User: The target is a DUF3846 domain-containing protein from Bifidobacterium.

Target sequence: MKAYVYDATTQQAHVEEFEPEGALRMLQTAVGGCVECCTPDMLRVRNIDMWVNEECLLLDDAPFAFTVLVNNHPVPVFGNAVFTRVDEQGDTVGLTDGDLAVLEHMLA

Starting binder: MNPEIDILFMKIKLAYDKIKRKIETGTNLDLAKRLIEARARLIREAKELMKEYGTEEDEKTVKEYEKEGIMNYNFN

In silico complex, binder last:
């Protein structure tokens, strides 16, 4: 399965492969802690979730990543962000090639 | 404006929104309490930078952040 990982320190992204049973560990490792879901408006209609570190603002030096619209309001993201697809059961699944193309254009 | 002040203001504003949402939904209130403390720290950092780099408008902004009442929220 494929996830898209945005590294706030380098301002670059990469595709990360993961097994379904390892999804939570992959998310937590990529963001550096416990995750929360914060989905931009343009991704919600595509069933793409965005995961960030829920304790990011407790850290002294969380780098700025980017700003997105959430419910039509600008929301700044600090620290790494990870993108995955969600299925009808609410389970985390891999991104399609079409999803990756959208994310690359959104974050370029 | 000083870019460090701008980043601090973004963090202070984001923390407020996260705290307010958690209080309103009653979810993860332990994290909300920790975010209140972190926001207070960010405000103090912004005030230190104001001594050398802040504009009069920046000083008004940080005073508005200090007046926001979520710092006194009772978690009982």
């Amino acid at each position: 399965m494929k996830a898209y990982v945005y590294d706030a320190t380098t301002q670059q992204a990469h595709v990360e492969e993961f097994e379904p049973e390892g999804a939570l560990r992959m998310l937590q490792t990529a963001v550096g802690g416990c995750v929360e879901c914060c989905t931009p408006d343009m991704l919600r209609v595509r069933n793409i979730d965005m995961w960030v570190n829920e304790e990011c603002l407790l850290l002294d030096d969380a780098p700025f990543a980017f700003t997105v619209l959430v419910n039509n309001h600008p929301v700044p993201v600090f620290g790494n962000a990870v993108f995955t697809r969600v299925d009808e059961q609410g389970d985390t699944v891999g991104l399609t090639d079409g999803d990756l193309a959208v994310l690359e254009h959104m974050l370029a | 404006m000083n870019p460090e002040i701008d980043i601090l203001f973004m963090k202070i504003k984001l923390a407020y929104d996260k705290i307010k949402r958690k209080i309103e939904t009653g979810t993860n209130l332990d994290l909300a309490k920790r975010l209140i403390e972190a926001r207070a720290r960010l405000i103090r950092e912004a005030k230190e930078l104001m001594k050398e780099y802040g504009t009069e408008e920046d000083e008004k902004t940080v005073k508005e952040y200090e007046k926001e009442g979520i710092m006194n929220y009772n978690f009982n």

Advisor: Structures and outcomes here are computed, not measured, with each effect judged by comparing predicted interfaces.

User: The first trial makes I7F and K11R in the binder's first helix. I7 grazes the target's F64 and F78, while K11 lies against L57 and F78 and hydrogen-bonds to the backbone of A62. What happens?

Advisor: The pair is predicted to be very harmful, and the binder has no reliable placement. Both new side chains are larger and may crowd the area around the target's F78, though neither can be blamed separately.

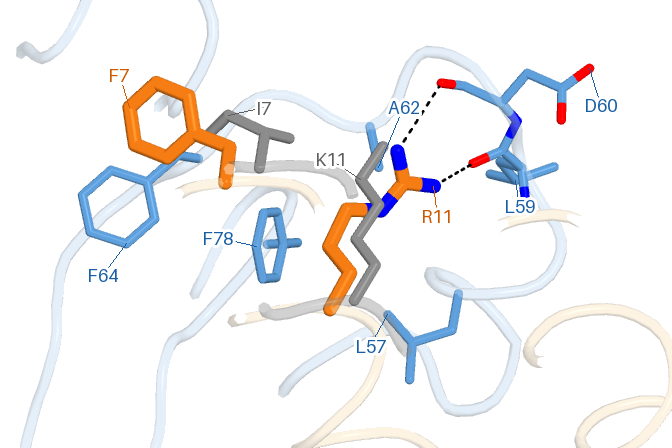
Binder replacements I7F and K11R near the target's L57, A62, F64 and F78, with old side chains gray, new ones orange and target residues blue. Throughout, dashed lines are the polar contacts of just the one model drawn; the description keeps to bonds found in a majority of the models.

User: What about K11R with N28R and R34M? The binder's N28, in a loop, brushes the target's E54. R34, in the second helix, forms a salt bridge with E55 and rests on L58.

Advisor: This scores far below the parent sequence, still the starting design, and its pose is uncertain. Methionine cannot make the salt bridge, which is one plausible cause. K11R is also shared with the previous trial, but is not isolated in either.

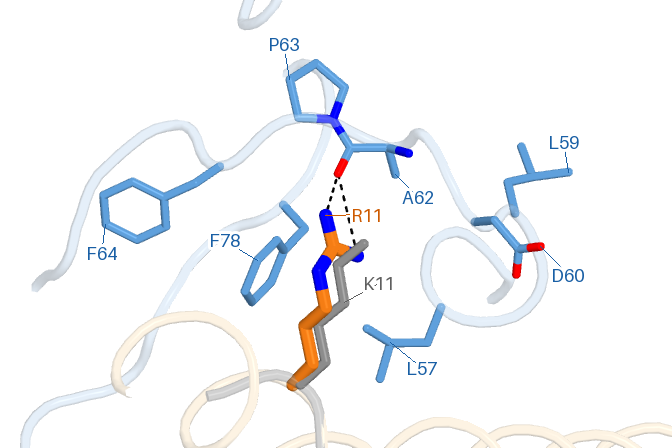
K11R with the target's L57, A62, F64 and F78.

User: The binder's L35, in the second helix, sits against the target's L58. How does L35V do?

Advisor: It is predicted to be harmful, with no dependable pose. Valine is hydrophobic too, but it is shorter and less suited to a helix, so it may fall short of the target's L58.

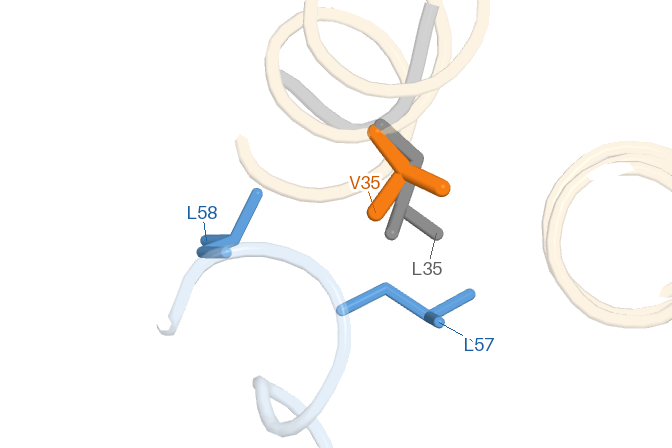
L35V beside the target's L57 and L58.

User: And R34W alone, at the arginine that meets the target's E55 and L58?

Advisor: The variant falls far below the parent sequence and cannot be placed with confidence. Arginine offers a positive tip for the target's E55 and a flexible hydrocarbon stem for L58. Tryptophan is rigid and uncharged, so it probably cannot do both jobs.

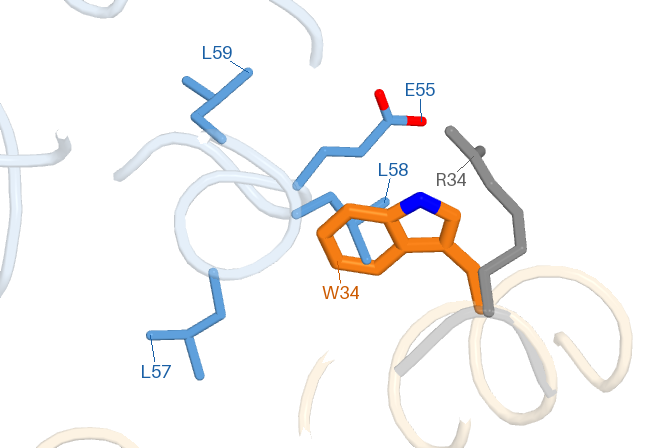
R34W overlaid on the parent pose, near the target's E55 and L58.

User: Suppose A15S, R34M and L35F come together. The binder's A15, in the first helix, just reaches the target's L57, R34 meets E55 and L58, and L35 also leans on L58.

Advisor: The prediction is strongly harmful, with no settled pose. Losing the charge at binder position 34 and reshaping position 35 could each contribute, given the single replacements there. The serine's share is unknown.

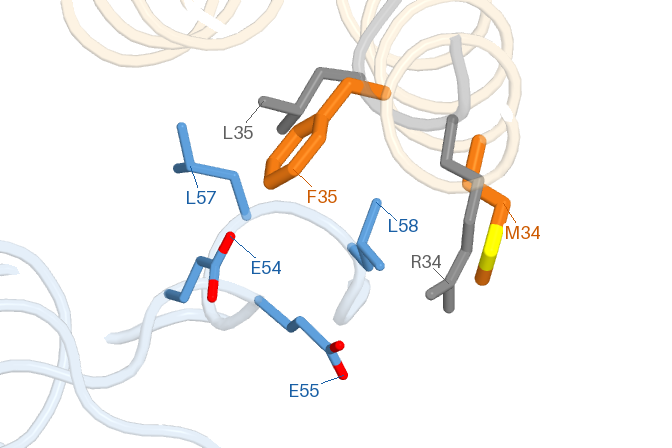
R34M and L35F near the target's E55, L57 and L58.

User: What does M1S do? M1 begins the binder chain and has no stable contact with the target.

Advisor: M1S is predicted to be helpful, and this variant becomes the parent sequence. The serine makes no lasting contact either, so the contacts do not explain the gain.

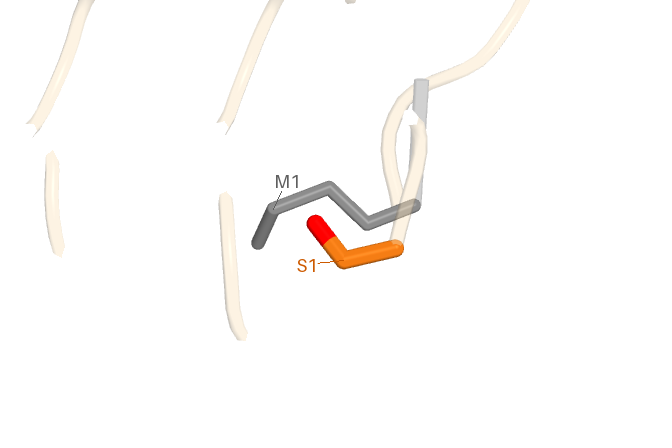
M1S, with no target residue near enough to draw.

User: Next come K22Y in the first helix and R41K and L42F in the second. In the current parent sequence, K22 and L42 have no consistent target partner, while R41 forms a salt bridge with the target's D60.

Advisor: Together they score above the parent sequence, and all three are carried forward. The binder's Y22 hydrogen-bonds to the target's E36 and F42 settles against L57, while K41 does not keep the bridge to D60.

Elsewhere in the binder, I7 now packs against the target's F64, R21 forms a salt bridge with E36, and K18 leaves L57 and gains a hydrogen bond to the backbone of E54. Better polar pairing and hydrophobic cover may outweigh the lost bridge, but no single replacement can take the credit.

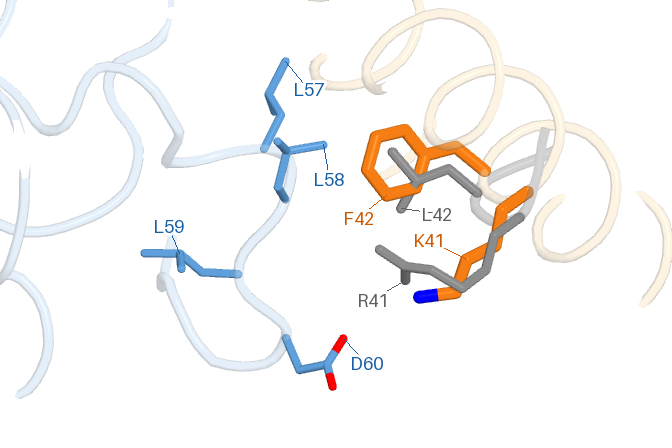
R41K and L42F near the target's L57, L58 and D60.

User: How about K60R, in the binder's third helix, where the lysine has no regular contact with the target?

Advisor: It is predicted to be harmless, scoring about level with the parent sequence, and is not kept. Arginine preserves the charge and also finds no steady partner, which probably explains the indifference.

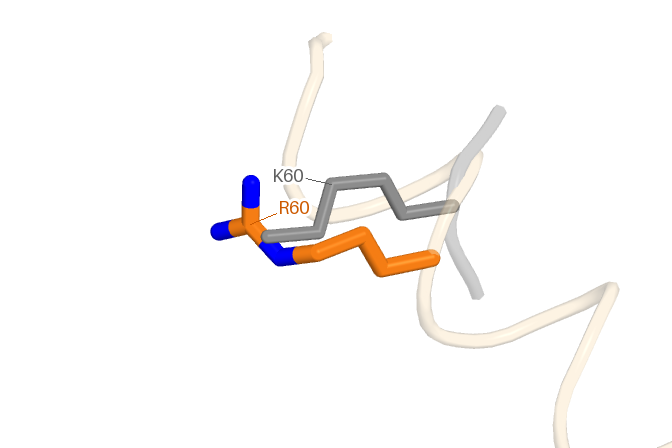
K60R, with no target residues close by.

User: Take R21F, N28G and R34E. The binder's R21 pairs with the target's E36, N28 skims E54, and R34 pairs with E55 while touching L58.

Advisor: This set scores far below the parent sequence. The binder's F21 and G28 have no steady contacts, and E34 keeps only the packing against the target's L58. The binder's K18 also loses its bond to the backbone of E54. Removing both arginine bridges and putting a negative charge near the target's E55 likely suits this acidic surface poorly.

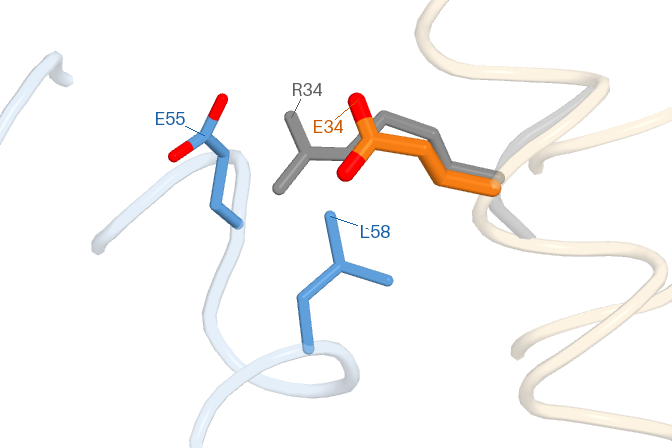
R34E beside the target's E55 and L58.

User: What if the binder's R34, with its contacts to the target's E55 and L58, is replaced through R34Y?

Advisor: That is predicted to be very harmful and leaves the pose unresolved. Tyrosine can donate a hydrogen bond but cannot form a salt bridge. Methionine, tryptophan and glutamate also lack the positive charge, so its loss is a plausible common thread.

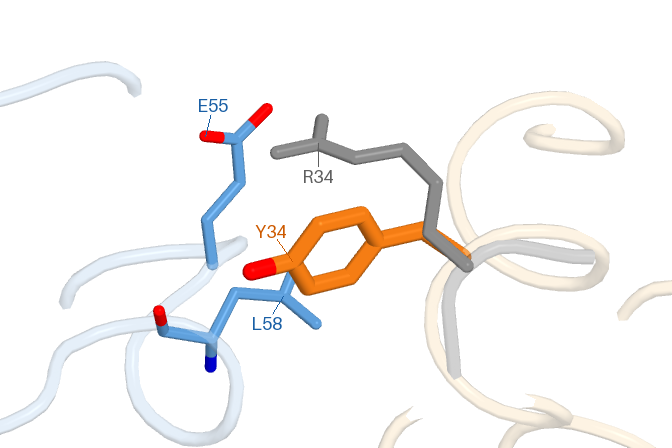
R34Y superimposed on the parent pose, with the target's E55 and L58.

User: Consider L14I, K18E and L35M. In the first helix, L14 nestles against the target's L57, P76 and F78, and K18 bonds to E36 and the backbone of E54. L35 now touches both L57 and L58.

Advisor: The combination lands far below the parent sequence, without a trustworthy pose. Glutamate at binder position 18 would be expected to repel the target's E36 and cannot donate the hydrogen bond. Either leucine replacement could also disturb the packing, so the cause remains open.

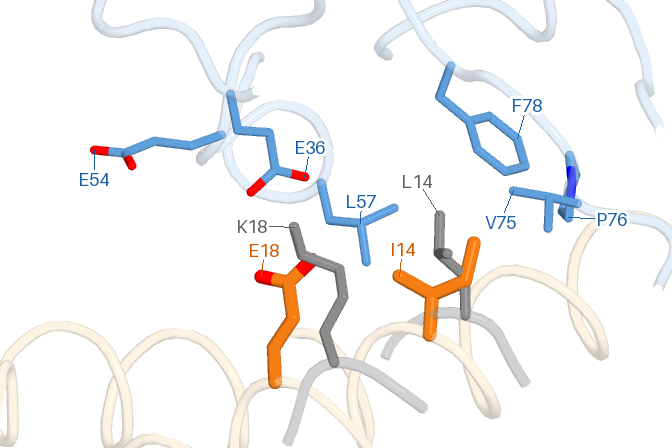
L14I and K18E near the target's E36, E54, L57, P76 and F78.

User: And K67A? This lysine in the binder's third helix has no persistent target contact.

Advisor: The replacement is predicted to be harmless but brings no clear gain, so the parent sequence stays. Alanine has no steady contact either, suggesting that the interface does not depend on this charge.

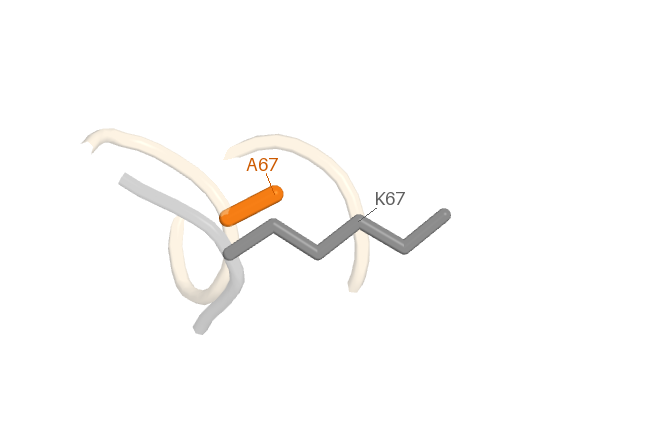
K67A, with no target residue within drawing range.

User: What follows from L35F with F42H? The binder's L35 lies against the target's L57 and L58, and F42 against L57.

Advisor: A large drop below the parent sequence. The binder's F35 still meets both target leucines, but H42 only grazes L57. The binder's K18 regains contact with the target's L57 and loses its bond to E54, while I7 loses its packing on F64 and Y22 its bond to E36. A bulkier ring at 35 and a more polar one at 42 may shift how the helices sit.

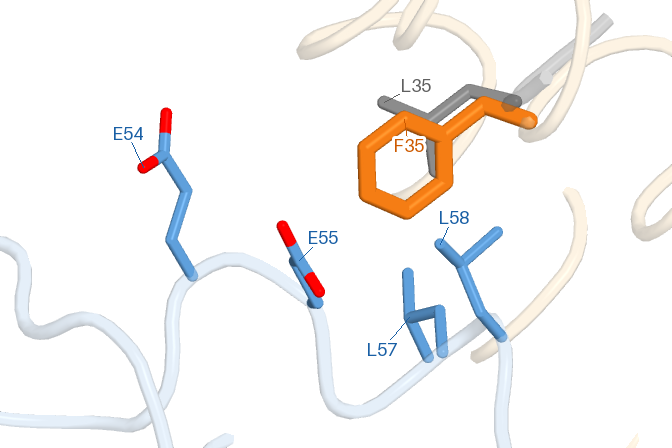
L35F near the target's L57 and L58.

User: How do R21L and N28I fare? The binder's R21 has its salt bridge to the target's E36, and N28 lightly touches E54.

Advisor: They are predicted to be highly harmful. Neither new side chain holds a contact, and the binder's I7 and K18 lose their packing on the target's F64 and bond to E54, respectively. As with R21F, a hydrocarbon side chain cannot pair with E36. Position 28 changes in both trials, however, so it may matter too.

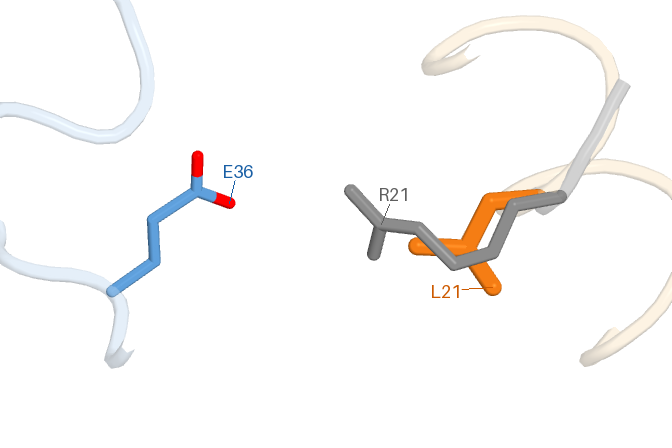
R21L with the target's E36.

User: Now Y22F, L31I and F42Y. The binder's Y22 hydrogen-bonds to the target's E36, L31 in the second helix rests on E54 and L58, and F42 covers L57.

Advisor: The result is far below the parent sequence, and no pose is convincing. Y22F removes the hydroxyl that bonds to the target's E36, F42Y adds one near the hydrophobic L57, and L31I moves a branch toward the backbone. Any of these could be responsible.

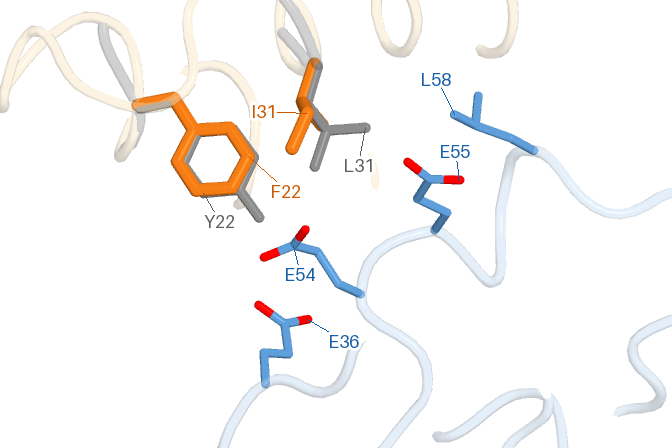
Y22F and L31I laid over the parent pose, near the target's E36, E54 and L58.

User: What does L14I do by itself, at the leucine touching the target's L57, P76 and F78?

Advisor: It is predicted to be very harmful. Isoleucine meets the same target residues, yet the binder's I7 loses its packing on F64, Y22 its bond to E36, and L31 its packing on E54. The different branching probably alters how the whole binder sits. This replacement alone could account for the drop in the trial that included K18E and L35M.

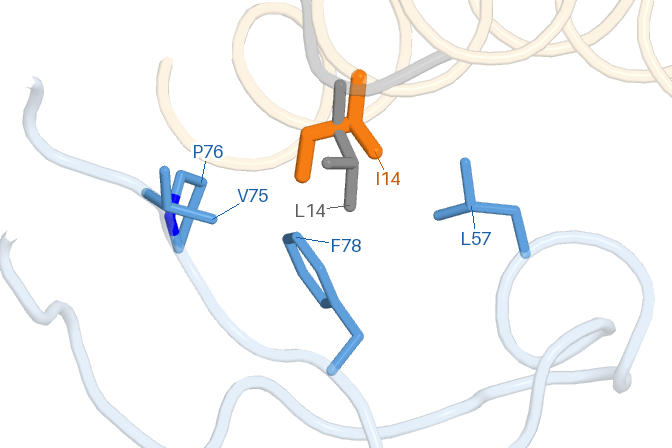
L14I among the target's L57, V75, P76 and F78.

User: What about A46L in the binder's second helix and Y65F in its third? Neither original residue has a stable target contact.

Advisor: The pair scores above the parent sequence and both are kept. Neither new residue gains a steady target contact. More hydrophobic side chains might improve the binder's internal packing, but the interface contacts offer no explanation.

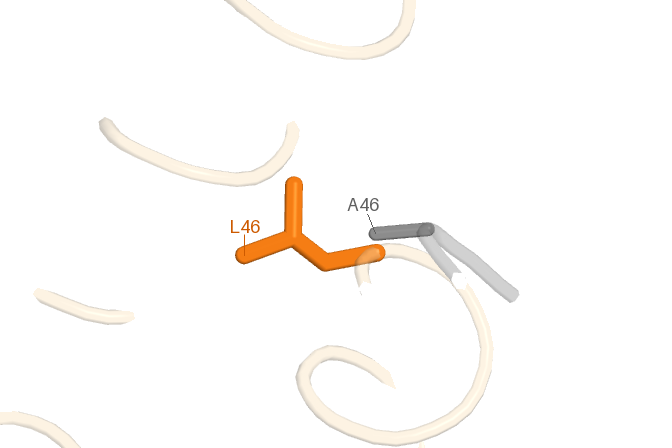
A46L, with no target residue close enough to show.

User: Which design is best overall?

Advisor: The one carrying M1S, K22Y, R41K, L42F, A46L and Y65F. It scores far above the start and has a confidently predicted interface.

Final sequence: SNPEIDILFMKIKLAYDKIKRYIETGTNLDLAKRLIEARAKFIRELKELMKEYGTEEDEKTVKEFEKEGIMNYNFN

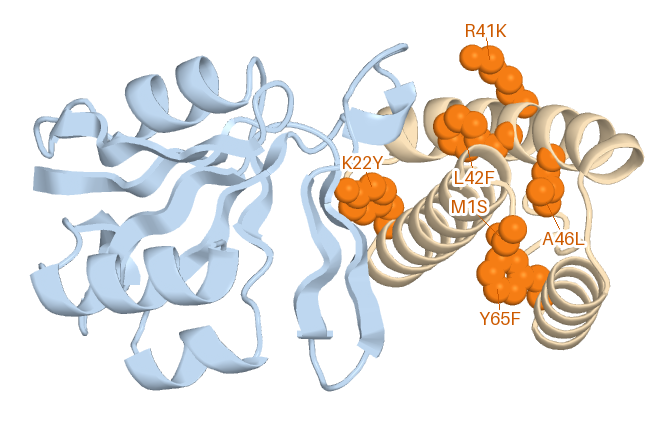
The final complex, with the target pale blue, the binder pale orange and side chains that differ from the start as orange spheres.

User: What does this target want from a binder?

Advisor: The predictions favor a closely fitted hydrophobic surface with positive charges and hydrogen-bond donors beside it. The binder's I7, M10, L14 and the stem of K11 cover the target's patch of L57, F64, P76 and F78. Its L31, L35 and F42 gather around the target's L57 and L58. Leucine is preferred to isoleucine at binder position 14 and to valine at 35.

For the target's acidic residues, the best supported choice is arginine at binder position 34, pairing with E55. The binder's K18, R21 and Y22 engage the target's E36, though evidence for them comes only from combined replacements.

The predictions argue against removing or reversing these positive charges, and against assuming that similar hydrophobic side chains are interchangeable. Binder positions 60 and 67 tolerate the replacements tried, and changes away from the interface can improve the predicted result.